Fitting an antibody to a Dabb family protein

This site on a Dabb family protein from Mycobacteriales poses a mixed chemical problem. Its helical surface and neighbouring loop set greasy side chains among acids and exposed backbone, so a binder must cover the former without stranding the latter. Every effect on binding here is a computational judgement of a predicted structure, and neither structures nor outcomes are measured.

The target sequence: MIKHVVAFKFRSEISDLDQQYIFAALNSFPDDYPTMRNWTLAPNSSNRDDTMSHAFIVEFDTRADLDAYLTGAAHEKFVQEVWRPAVKTQIIVTLESVGSIADSE

The starting antibody Fv: VH: EVQLVESGGGLVKPGGSLRLSCAASGYTVKPFFAHWVRQAPGKGLEWIGYIFISNGTTHYNEKFKTRFTISVDKAKNSAYLQMNSLRAEDTAVYYCTRRVSLAQPRWYWGQGTLVTVSS VL: DIQMTQSPSSLSASVGDRVTITCRASEDIYKYLAWYQQKPGKVPKLLIYDASTLQTGVPSRFSGTGSGTDYTLTISSLQPEDVATYFCQQSRSSPPTFGQGTKLEIK

Computed backbone of the complex, before any changes:
């Protein structure tokens, strides 16, 4: 199982309405990509670090499913036309579970 | 070309309810949003709220949030405005508008439907 | 709520005149400003969005400028069909709010 995590902060000039539009678009991704599991989009509630204001977290069964999402034309169009102009900063982390041992142990 | 047709307006008594419809024809570009806006006679425009057609996510002007509900039927490419507890000051022409792209904000407007709230 | 104040409230001009209408926001709206044209009994028509970007199909005699709190709609050479009420609208903060309108007439 692959976990893909994106923490981000919008540019200060991005309107409240455009932020809400972007949240709605992000929350539509599980409908557009049936291989997505456990989609979460939430504000950062940390008292220790407020560098990033929000994050989304999603799981894929395989690396191939993640790669199909990341390299798809729809994803690339969203990134170029919507995401990059709106996002001031982000951190992207892709994690692989170490707990899948059913076939070897 | 996208065309928007509002319907469901009419005369209603204070305290009553009314459901407006906005049917779209032509193609739609995903993602897109349906907005409701109103204009009282001789007055300016007032934004009510929107719905994201794909997943039903809504956002409201706080003024209307307790009385008005926006919904969507994705299969019919239609948006709805449910108005409850209507008051005389809700008398207006109600428009639906649609934004077809986040990157290229192009707005289509319907012709409006008149709601009259009167005894 | 962000208040939008238009100036003037009404104006008369001759065909061929340069016409300007101003819109002031109560706080910085970062160019999240649109201009609409509304003829009597008709729907509002978007002219300009993002302060200065002309909507497709709008004549090039219309232009918008401004930043911060102060924005201007200009008609470079007034035509008879430009008789209408003009509204500005901010979309920086919810709720989006509109100016009270400027009624433009031909002398």
């Amino acid at each position: 199982m692959i976990k893909h995590v994106v923490a981000f902060k919008f540019r200060s000039e991005i309107s409240d309405l455009d932020q809400q539009y972007i949240f709605a678009a992000l929350n539509s991704f599980p409908d557009d990509y049936p291989t997505m599991r456990n989609w979460t989009l939430a504000p950062n509630s940390s008292n220790r670090d407020d560098t990033m204001s929000h994050a989304f977290i999603v799981e894929f069964d395989t690396r191939a499913d993640l790669d199909a999402y990341l390299t798809g034309a729809a994803h690339e169009k969203f990134v170029q036309e919507v995401w990059r102009p709106a996002v001031k900063t982000q951190i992207i982390v892709t994690l692989e579970s170490v707990g899948s041992i059913a076939d070897s142990e | 070309e996208v065309q928007l047709v509002e319907s469901g307006g009419g005369l209603v008594k204070p305290g009553g309810s009314l459901r407006l419809s906005c049917a779209a024809s032509g193609y739609t570009v995903k993602p897109f949003f349906a907005h409701w806006v109103r204009q009282a006679p001789g007055k300016g425009l007032e934004w009510i709220g929107y719905i994201f057609i794909s997943n039903g996510t809504t956002h409201y002007n706080e003024k209307f949030k307790t009385r008005f509900t926006i919904s969507v039927d994705k299969a019919k490419n239609s948006a709805y405005l449910q108005m409850n507890s209507l008051r005389a000051e809700d008398t207006a022409v109600y428009y639906c508008t649609r934004r077809v792209s986040l990157a290229q904000p192009r707005w289509y407007w319907g012709q409006g439907t008149l709601v009259t709230v009167s005894s | 709520d962000i208040q939008m104040t238009q100036s003037p409230s009404s104006l008369s001009a001759s065909v061929g005149d340069r016409v300007t209408i101003t819109c002031r926001a109560s706080e910085d709206i970062y160019k999240y400003l649109a201009w609409y044209q509304q003829k009597p009994g008709k729907v509002p028509k978007l002219l300009i969005y993002d302060a200065s970007t002309l909507q497709t199909g709008v004549p090039s005699r219309f232009s918008g400028t401004g930043s911060g709190t102060d924005y201007t709609l200009t008609i470079s050479s007034l035509q008879p069909e430009d008789v209408a009420t003009y509204f500005c609208q901010q979309s920086r903060s919810s709720p989006p709010t509109f100016g009270q309108g400027t009624k433009l007439e031909i002398k």

Numbering is sequential along each chain. Binder residues are marked heavy or light, and unmarked residues belong to the target. The starting design is the first running best.

Problem: Heavy Y50 rests on L17 and Y21, heavy F52 on A24, A25 and S28, and light Y30 on E13. What do heavy Y50R, heavy F52H and light Y30E do together?

Solution: They are predicted to destabilize the complex and are dropped. No reliable pose emerges. Polar replacements may suit the greasy helix poorly, and glutamate may repel E13, but the causes cannot be separated.

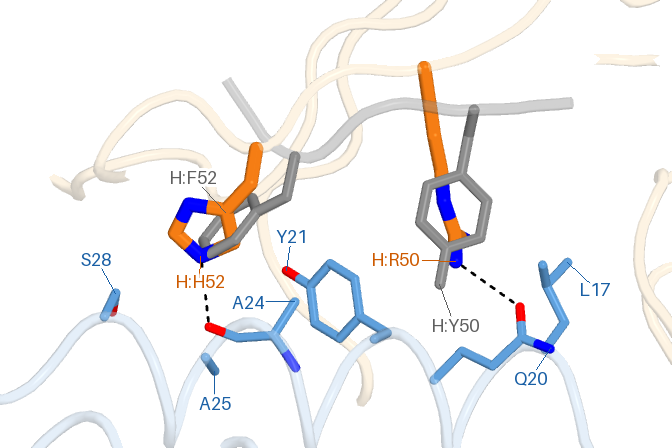
Heavy F52H and Y50R near L17, Y21 and A24, with old side chains gray, new ones orange and target residues blue. Throughout, dashed lines are the polar contacts of just the one model drawn; a bond that most other predictions lack is treated as absent in the text.

Problem: Light S94, in CDR-L3, grazes D16. What follows from light S94T?

Solution: The swap is expected to help and joins the running best. Threonine also brushes L17, while heavy W107 reaches L17 and heavy L102 reaches I22, though some hydrogen bonds disappear. The added methyl may encourage closer nonpolar packing.

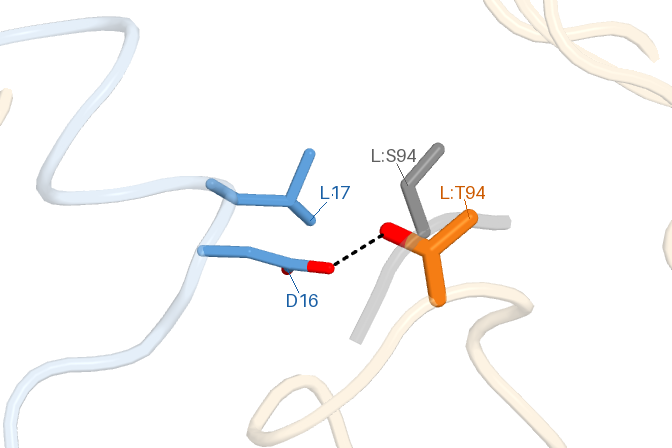
Light S94T beside D16 and L17.

Problem: Light Y32, in CDR-L1, lies against I14, S15 and D18, hydrogen bonding to D18 and the S15 backbone. How does light Y32F fare?

Solution: It is predicted to bind far more weakly and is discarded. The model cannot place the binder with confidence. Only the hydroxyl is removed, so its hydrogen bonding probably matters.

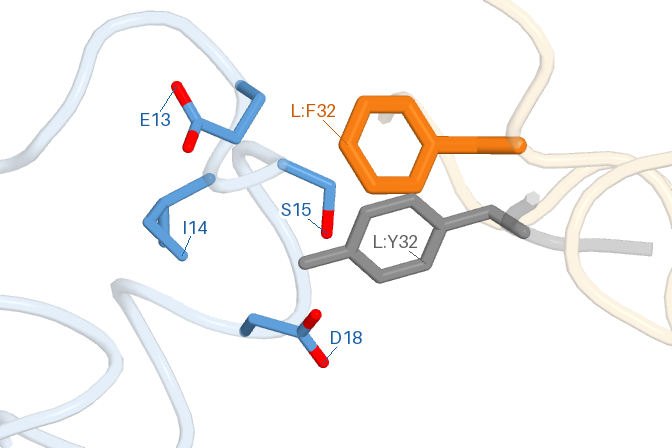
Light Y32F near I14, S15 and D18.

Problem: Light T94 skims D16 and L17. What does light T94K do?

Solution: It is expected to hurt badly, so threonine stays. The pose becomes uncertain. Despite the nearby acid, lysine may be too long for this spot.

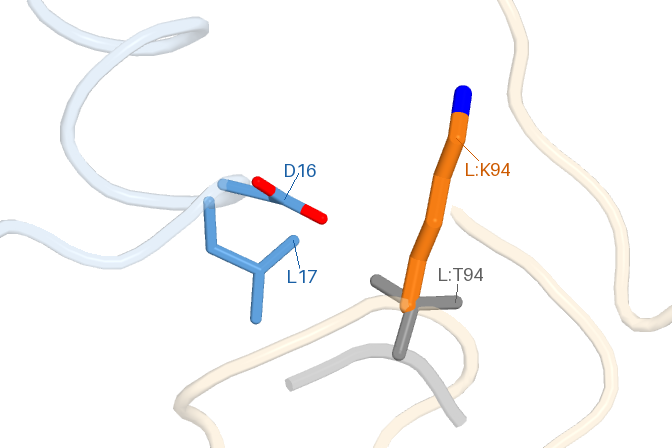
Light T94K beside D16 and L17.

Problem: In CDR-H3, heavy S101 has no lasting contact and heavy A103 only grazes E81. What comes of heavy S101P with heavy A103E?

Solution: The pair is predicted to stabilize the complex and is kept. Proline sits on Y21, the glutamate makes no steady contact, and the heavy L102 backbone bonds to D18 as light Y32 releases it. Proline may stiffen the loop usefully, though neither swap is tested alone.

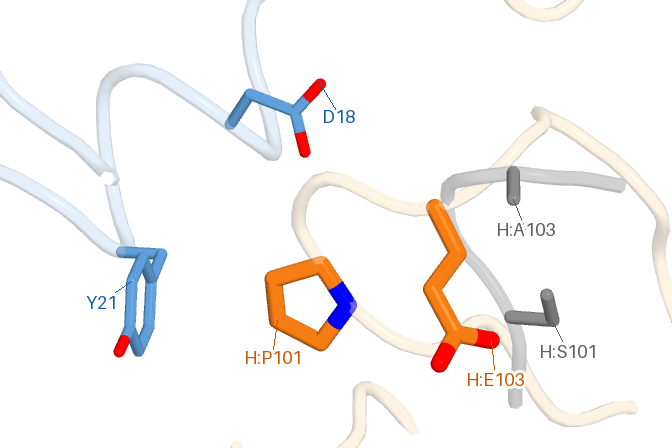
Heavy S101P and A103E near D18 and Y21, with the old binder superimposed on the new pose.

Problem: Heavy L102 touches D18, Y21 and V82, and its backbone bonds to D18. What about heavy L102F?

Solution: Predicted binding is essentially unchanged, and leucine remains. The ring adds I22 but the backbone bond goes, so gains and losses may cancel.

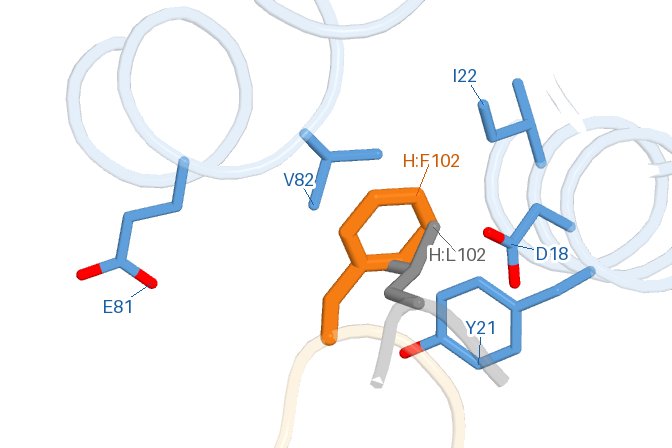
Heavy L102F among D18, Y21, I22 and V82.

Problem: Heavy P101 leans on Y21. What is the effect of heavy P101M?

Solution: It is predicted to destabilize the complex severely and is rejected. No dependable pose is found. Methionine is also nonpolar, which suggests that proline's compactness or backbone restraint is what counts.

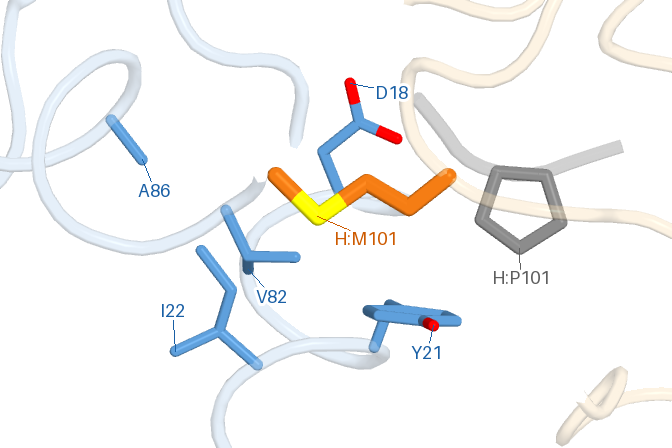
Heavy P101M near D18, Y21 and I22.

Problem: Heavy F33 now meets L17 and Q20, while heavy R99 touches L17 and forms a salt bridge with D18. How do heavy F33Y and heavy R99K fare together?

Solution: The design is predicted to bind much more weakly and is set aside. Its placement is unresolved. The added hydroxyl may crowd the helix, or lysine may cover L17 poorly, and either could be responsible.

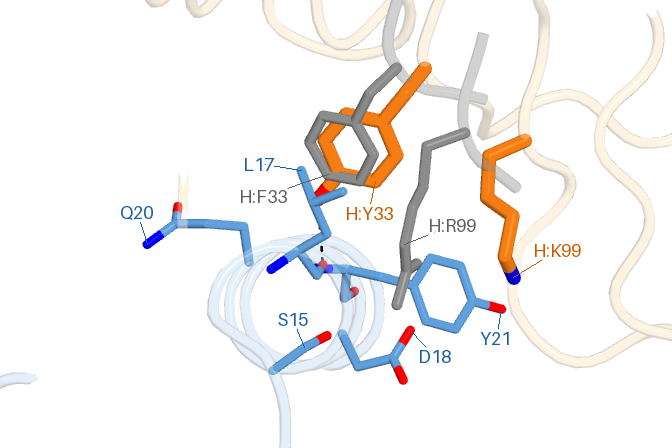
Heavy F33Y and R99K near L17, D18 and Q20.

Problem: Light Y30 lies along S12 and E13. What happens with light Y30I?

Solution: The swap is expected to hurt greatly and is dropped. No convincing pose remains. A short, branched side chain probably cannot cover this polar loop as tyrosine does.

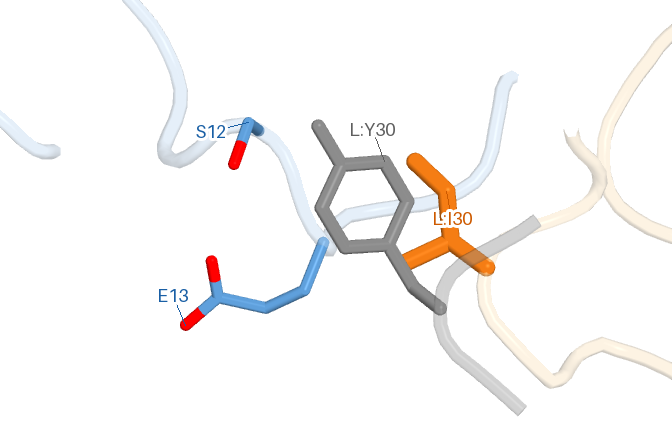
Light Y30I beside S12 and E13.

Problem: Heavy F33, in CDR-H1, contacts L17 and Q20. What does heavy F33I do?

Solution: Much weaker binding is predicted, so phenylalanine stays. The model settles on no trustworthy arrangement. Greasiness alone seems insufficient without the ring's reach and flat shape.

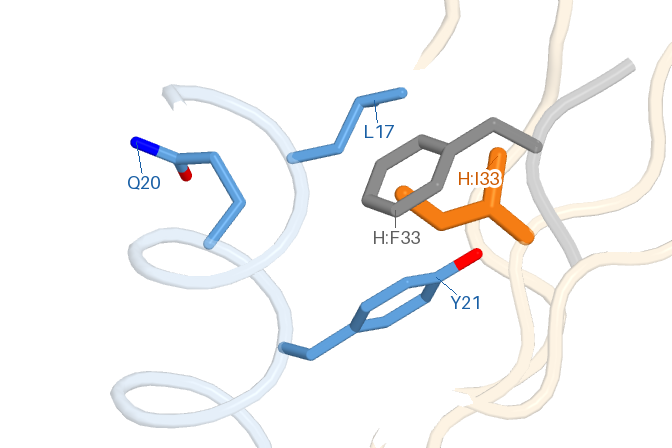
Heavy F33I near L17, Q20 and Y21.

Problem: Light S91 just brushes S15. What follows from light S91R?

Solution: It is predicted to destabilize the complex strongly and is not kept. The pose is unreliable, perhaps because arginine is too bulky here.

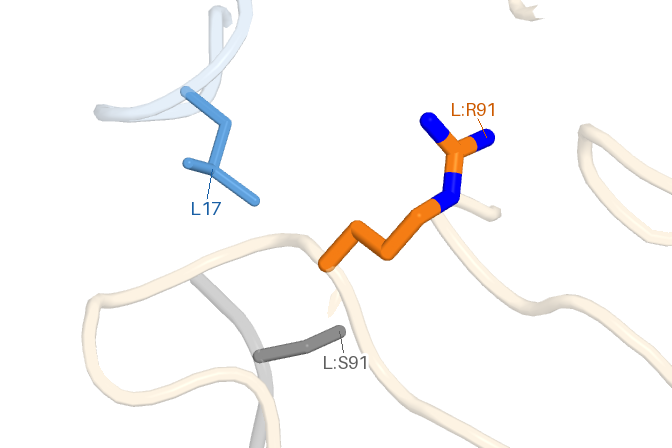
Light S91R near L17.

Problem: Heavy R99 rests on L17 and pairs its charge with D18. How does heavy R99Y fare?

Solution: This design is predicted to bind more tightly and becomes the running best. Tyrosine lies against L17 and D18 and hydrogen bonds to S15 and D18, while heavy R106 takes up a salt bridge with D18. A ring tipped with a hydroxyl plausibly serves both greasy and polar neighbours.

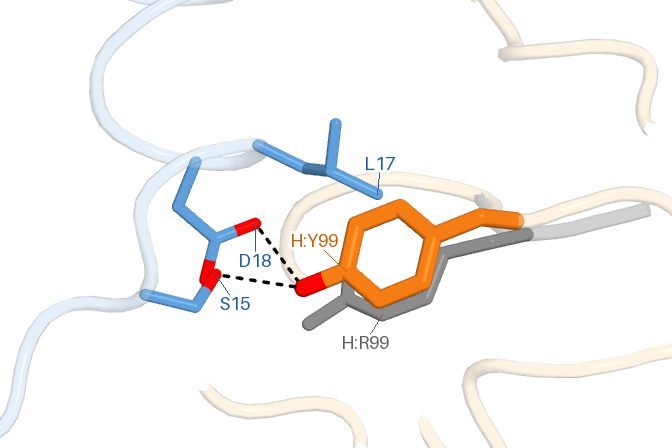
Heavy R99Y among S15, L17 and D18.

Problem: Heavy F33 touches L17 and Q20, heavy Y50 touches L17, and heavy F52 touches Y21 and A24. What do heavy F33L, Y50I and F52L do together?

Solution: They are expected to hurt, and the rings stay. Heavy I50 still meets L17, but heavy L33 only grazes it and heavy L52 keeps just A24. Smaller side chains probably cover the helix less fully, though no single swap can be blamed.

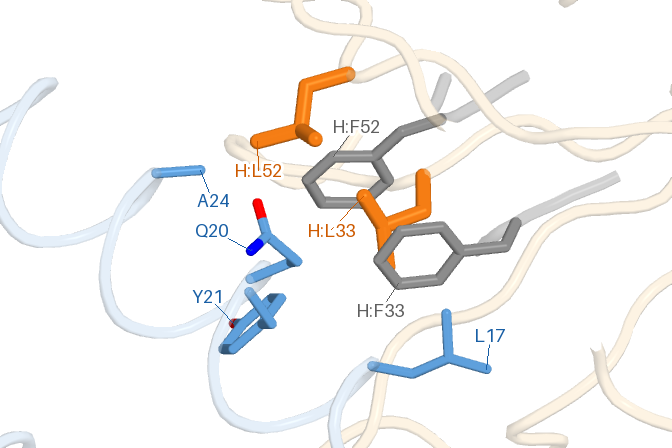
Heavy F33L and F52L near L17, Q20, Y21 and A24.

Problem: Heavy L102 sits on Y21 and V82, and light S93 skims D16. What comes of heavy L102I with light S93H?

Solution: The pair is predicted to bind more weakly and is discarded. Isoleucine loses V82, histidine still only skims D16, and light T94 loses a hydrogen bond to D16. Either swap could account for the decline.

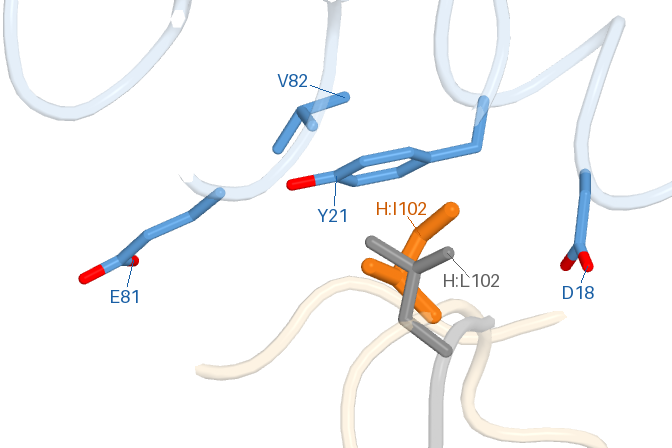
Heavy L102I near Y21 and V82.

Problem: Heavy S54, in CDR-H2, has no persistent target contact. What does heavy S54Y do?

Solution: It is predicted to destabilize the complex and is dropped. Tyrosine reaches A24 and S28, while heavy Y99 stops packing against D18. These contacts do not clearly explain the result.

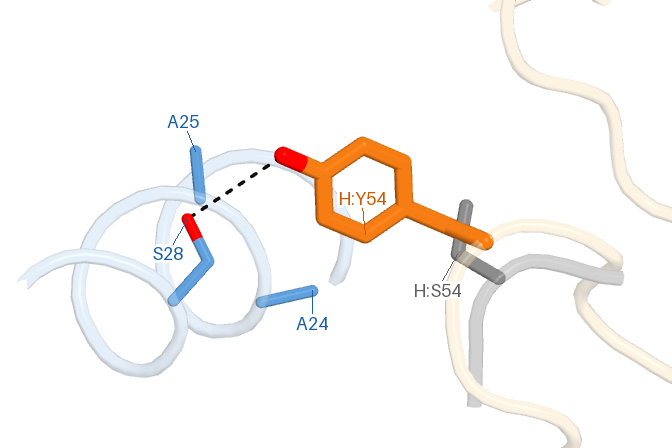
Heavy S54Y near A24, A25 and S28.

Problem: Light S91 still grazes S15. How does light S91R fare now that heavy Y99 is present?

Solution: Again it is expected to hurt badly, and serine remains. Arginine merely brushes S15, and heavy Y99 loses its packing on D18. Crowding is plausible, but the contacts hardly explain so large an effect.

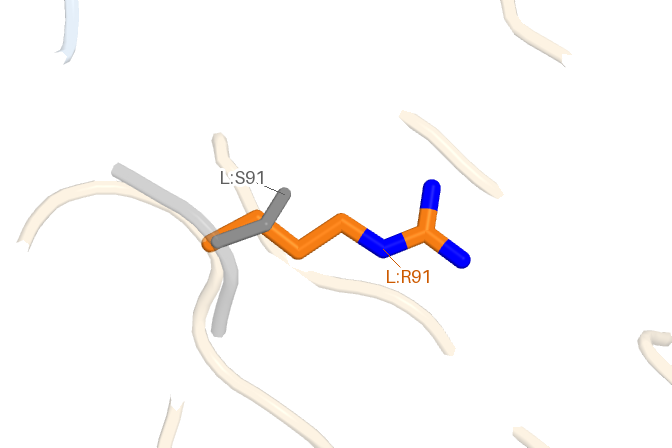
Light S91R with the old binder superimposed on the new pose, and no target residue near enough to draw.

Problem: Heavy P31 touches Y21, heavy S54 has no steady partner, and heavy L102 touches Y21 and V82. What do heavy P31I, S54Y and L102F do together?

Solution: They are predicted to stabilize the complex and are kept. Heavy I31 spans Y21, A24 and A25, heavy Y54 meets A24, and heavy F102 covers D18, Y21, I22 and V82. Light Y32 regains its bond to D18 as the heavy R106 salt bridge goes. Broader nonpolar coverage may explain the gain. Alone in earlier steps, heavy S54Y is unfavorable and heavy L102F neutral, but heavy P31I is never isolated, so credit belongs to the combination.

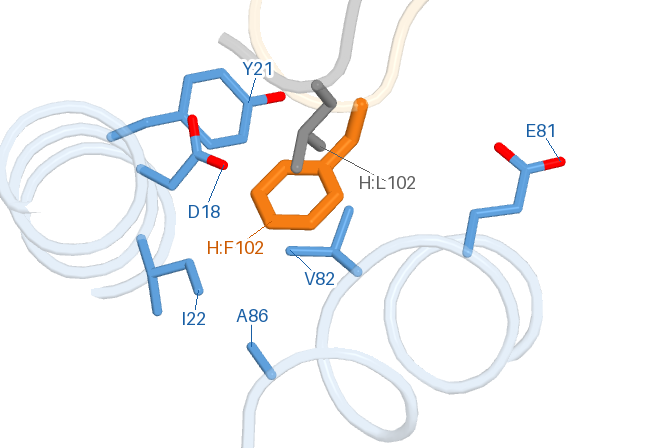
Heavy L102F among D18, Y21, I22 and V82.

That design is the overall best and is predicted to bind far more tightly than the start. It carries light S94T and heavy P31I, S54Y, R99Y, S101P, L102F and A103E.

Its sequence: VH: EVQLVESGGGLVKPGGSLRLSCAASGYTVKIFFAHWVRQAPGKGLEWIGYIFIYNGTTHYNEKFKTRFTISVDKAKNSAYLQMNSLRAEDTAVYYCTRYVPFEQPRWYWGQGTLVTVSS VL: DIQMTQSPSSLSASVGDRVTITCRASEDIYKYLAWYQQKPGKVPKLLIYDASTLQTGVPSRFSGTGSGTDYTLTISSLQPEDVATYFCQQSRSTPPTFGQGTKLEIK

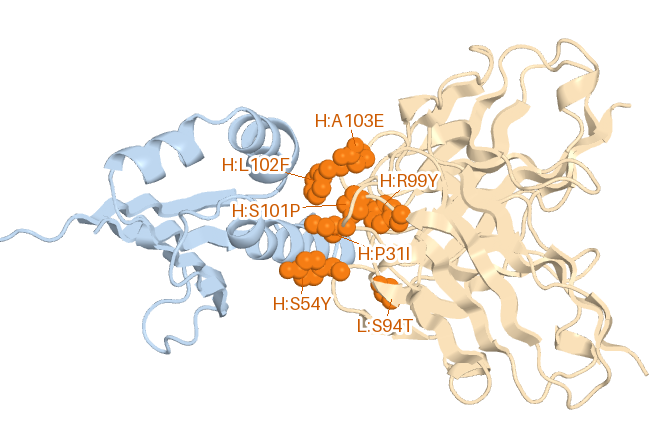
The final complex, with the target pale blue, the binder pale orange and changed side chains as orange spheres.

The predictions favor broad nonpolar cover of the helix from L17 to A25. Aromatic rings at heavy 33, 50 and 52 supply much of it, with compact proline at heavy 101 against Y21. Isoleucine at heavy 31 and phenylalanine at heavy 102 extend it in the best combination, the latter reaching I22 and V82.

Around S15 and D18, the predictions favor tyrosines at light 32 and heavy 99, which both pack and hydrogen bond. Along the S12 and E13 loop, light Y30 provides cover and light R92 bonds to the backbone. Light 91 and 94 do best with small residues, serine and threonine respectively. The predictions argue against long cations at those positions, trading interface rings for smaller aliphatic side chains, and removing the hydroxyl of light Y32.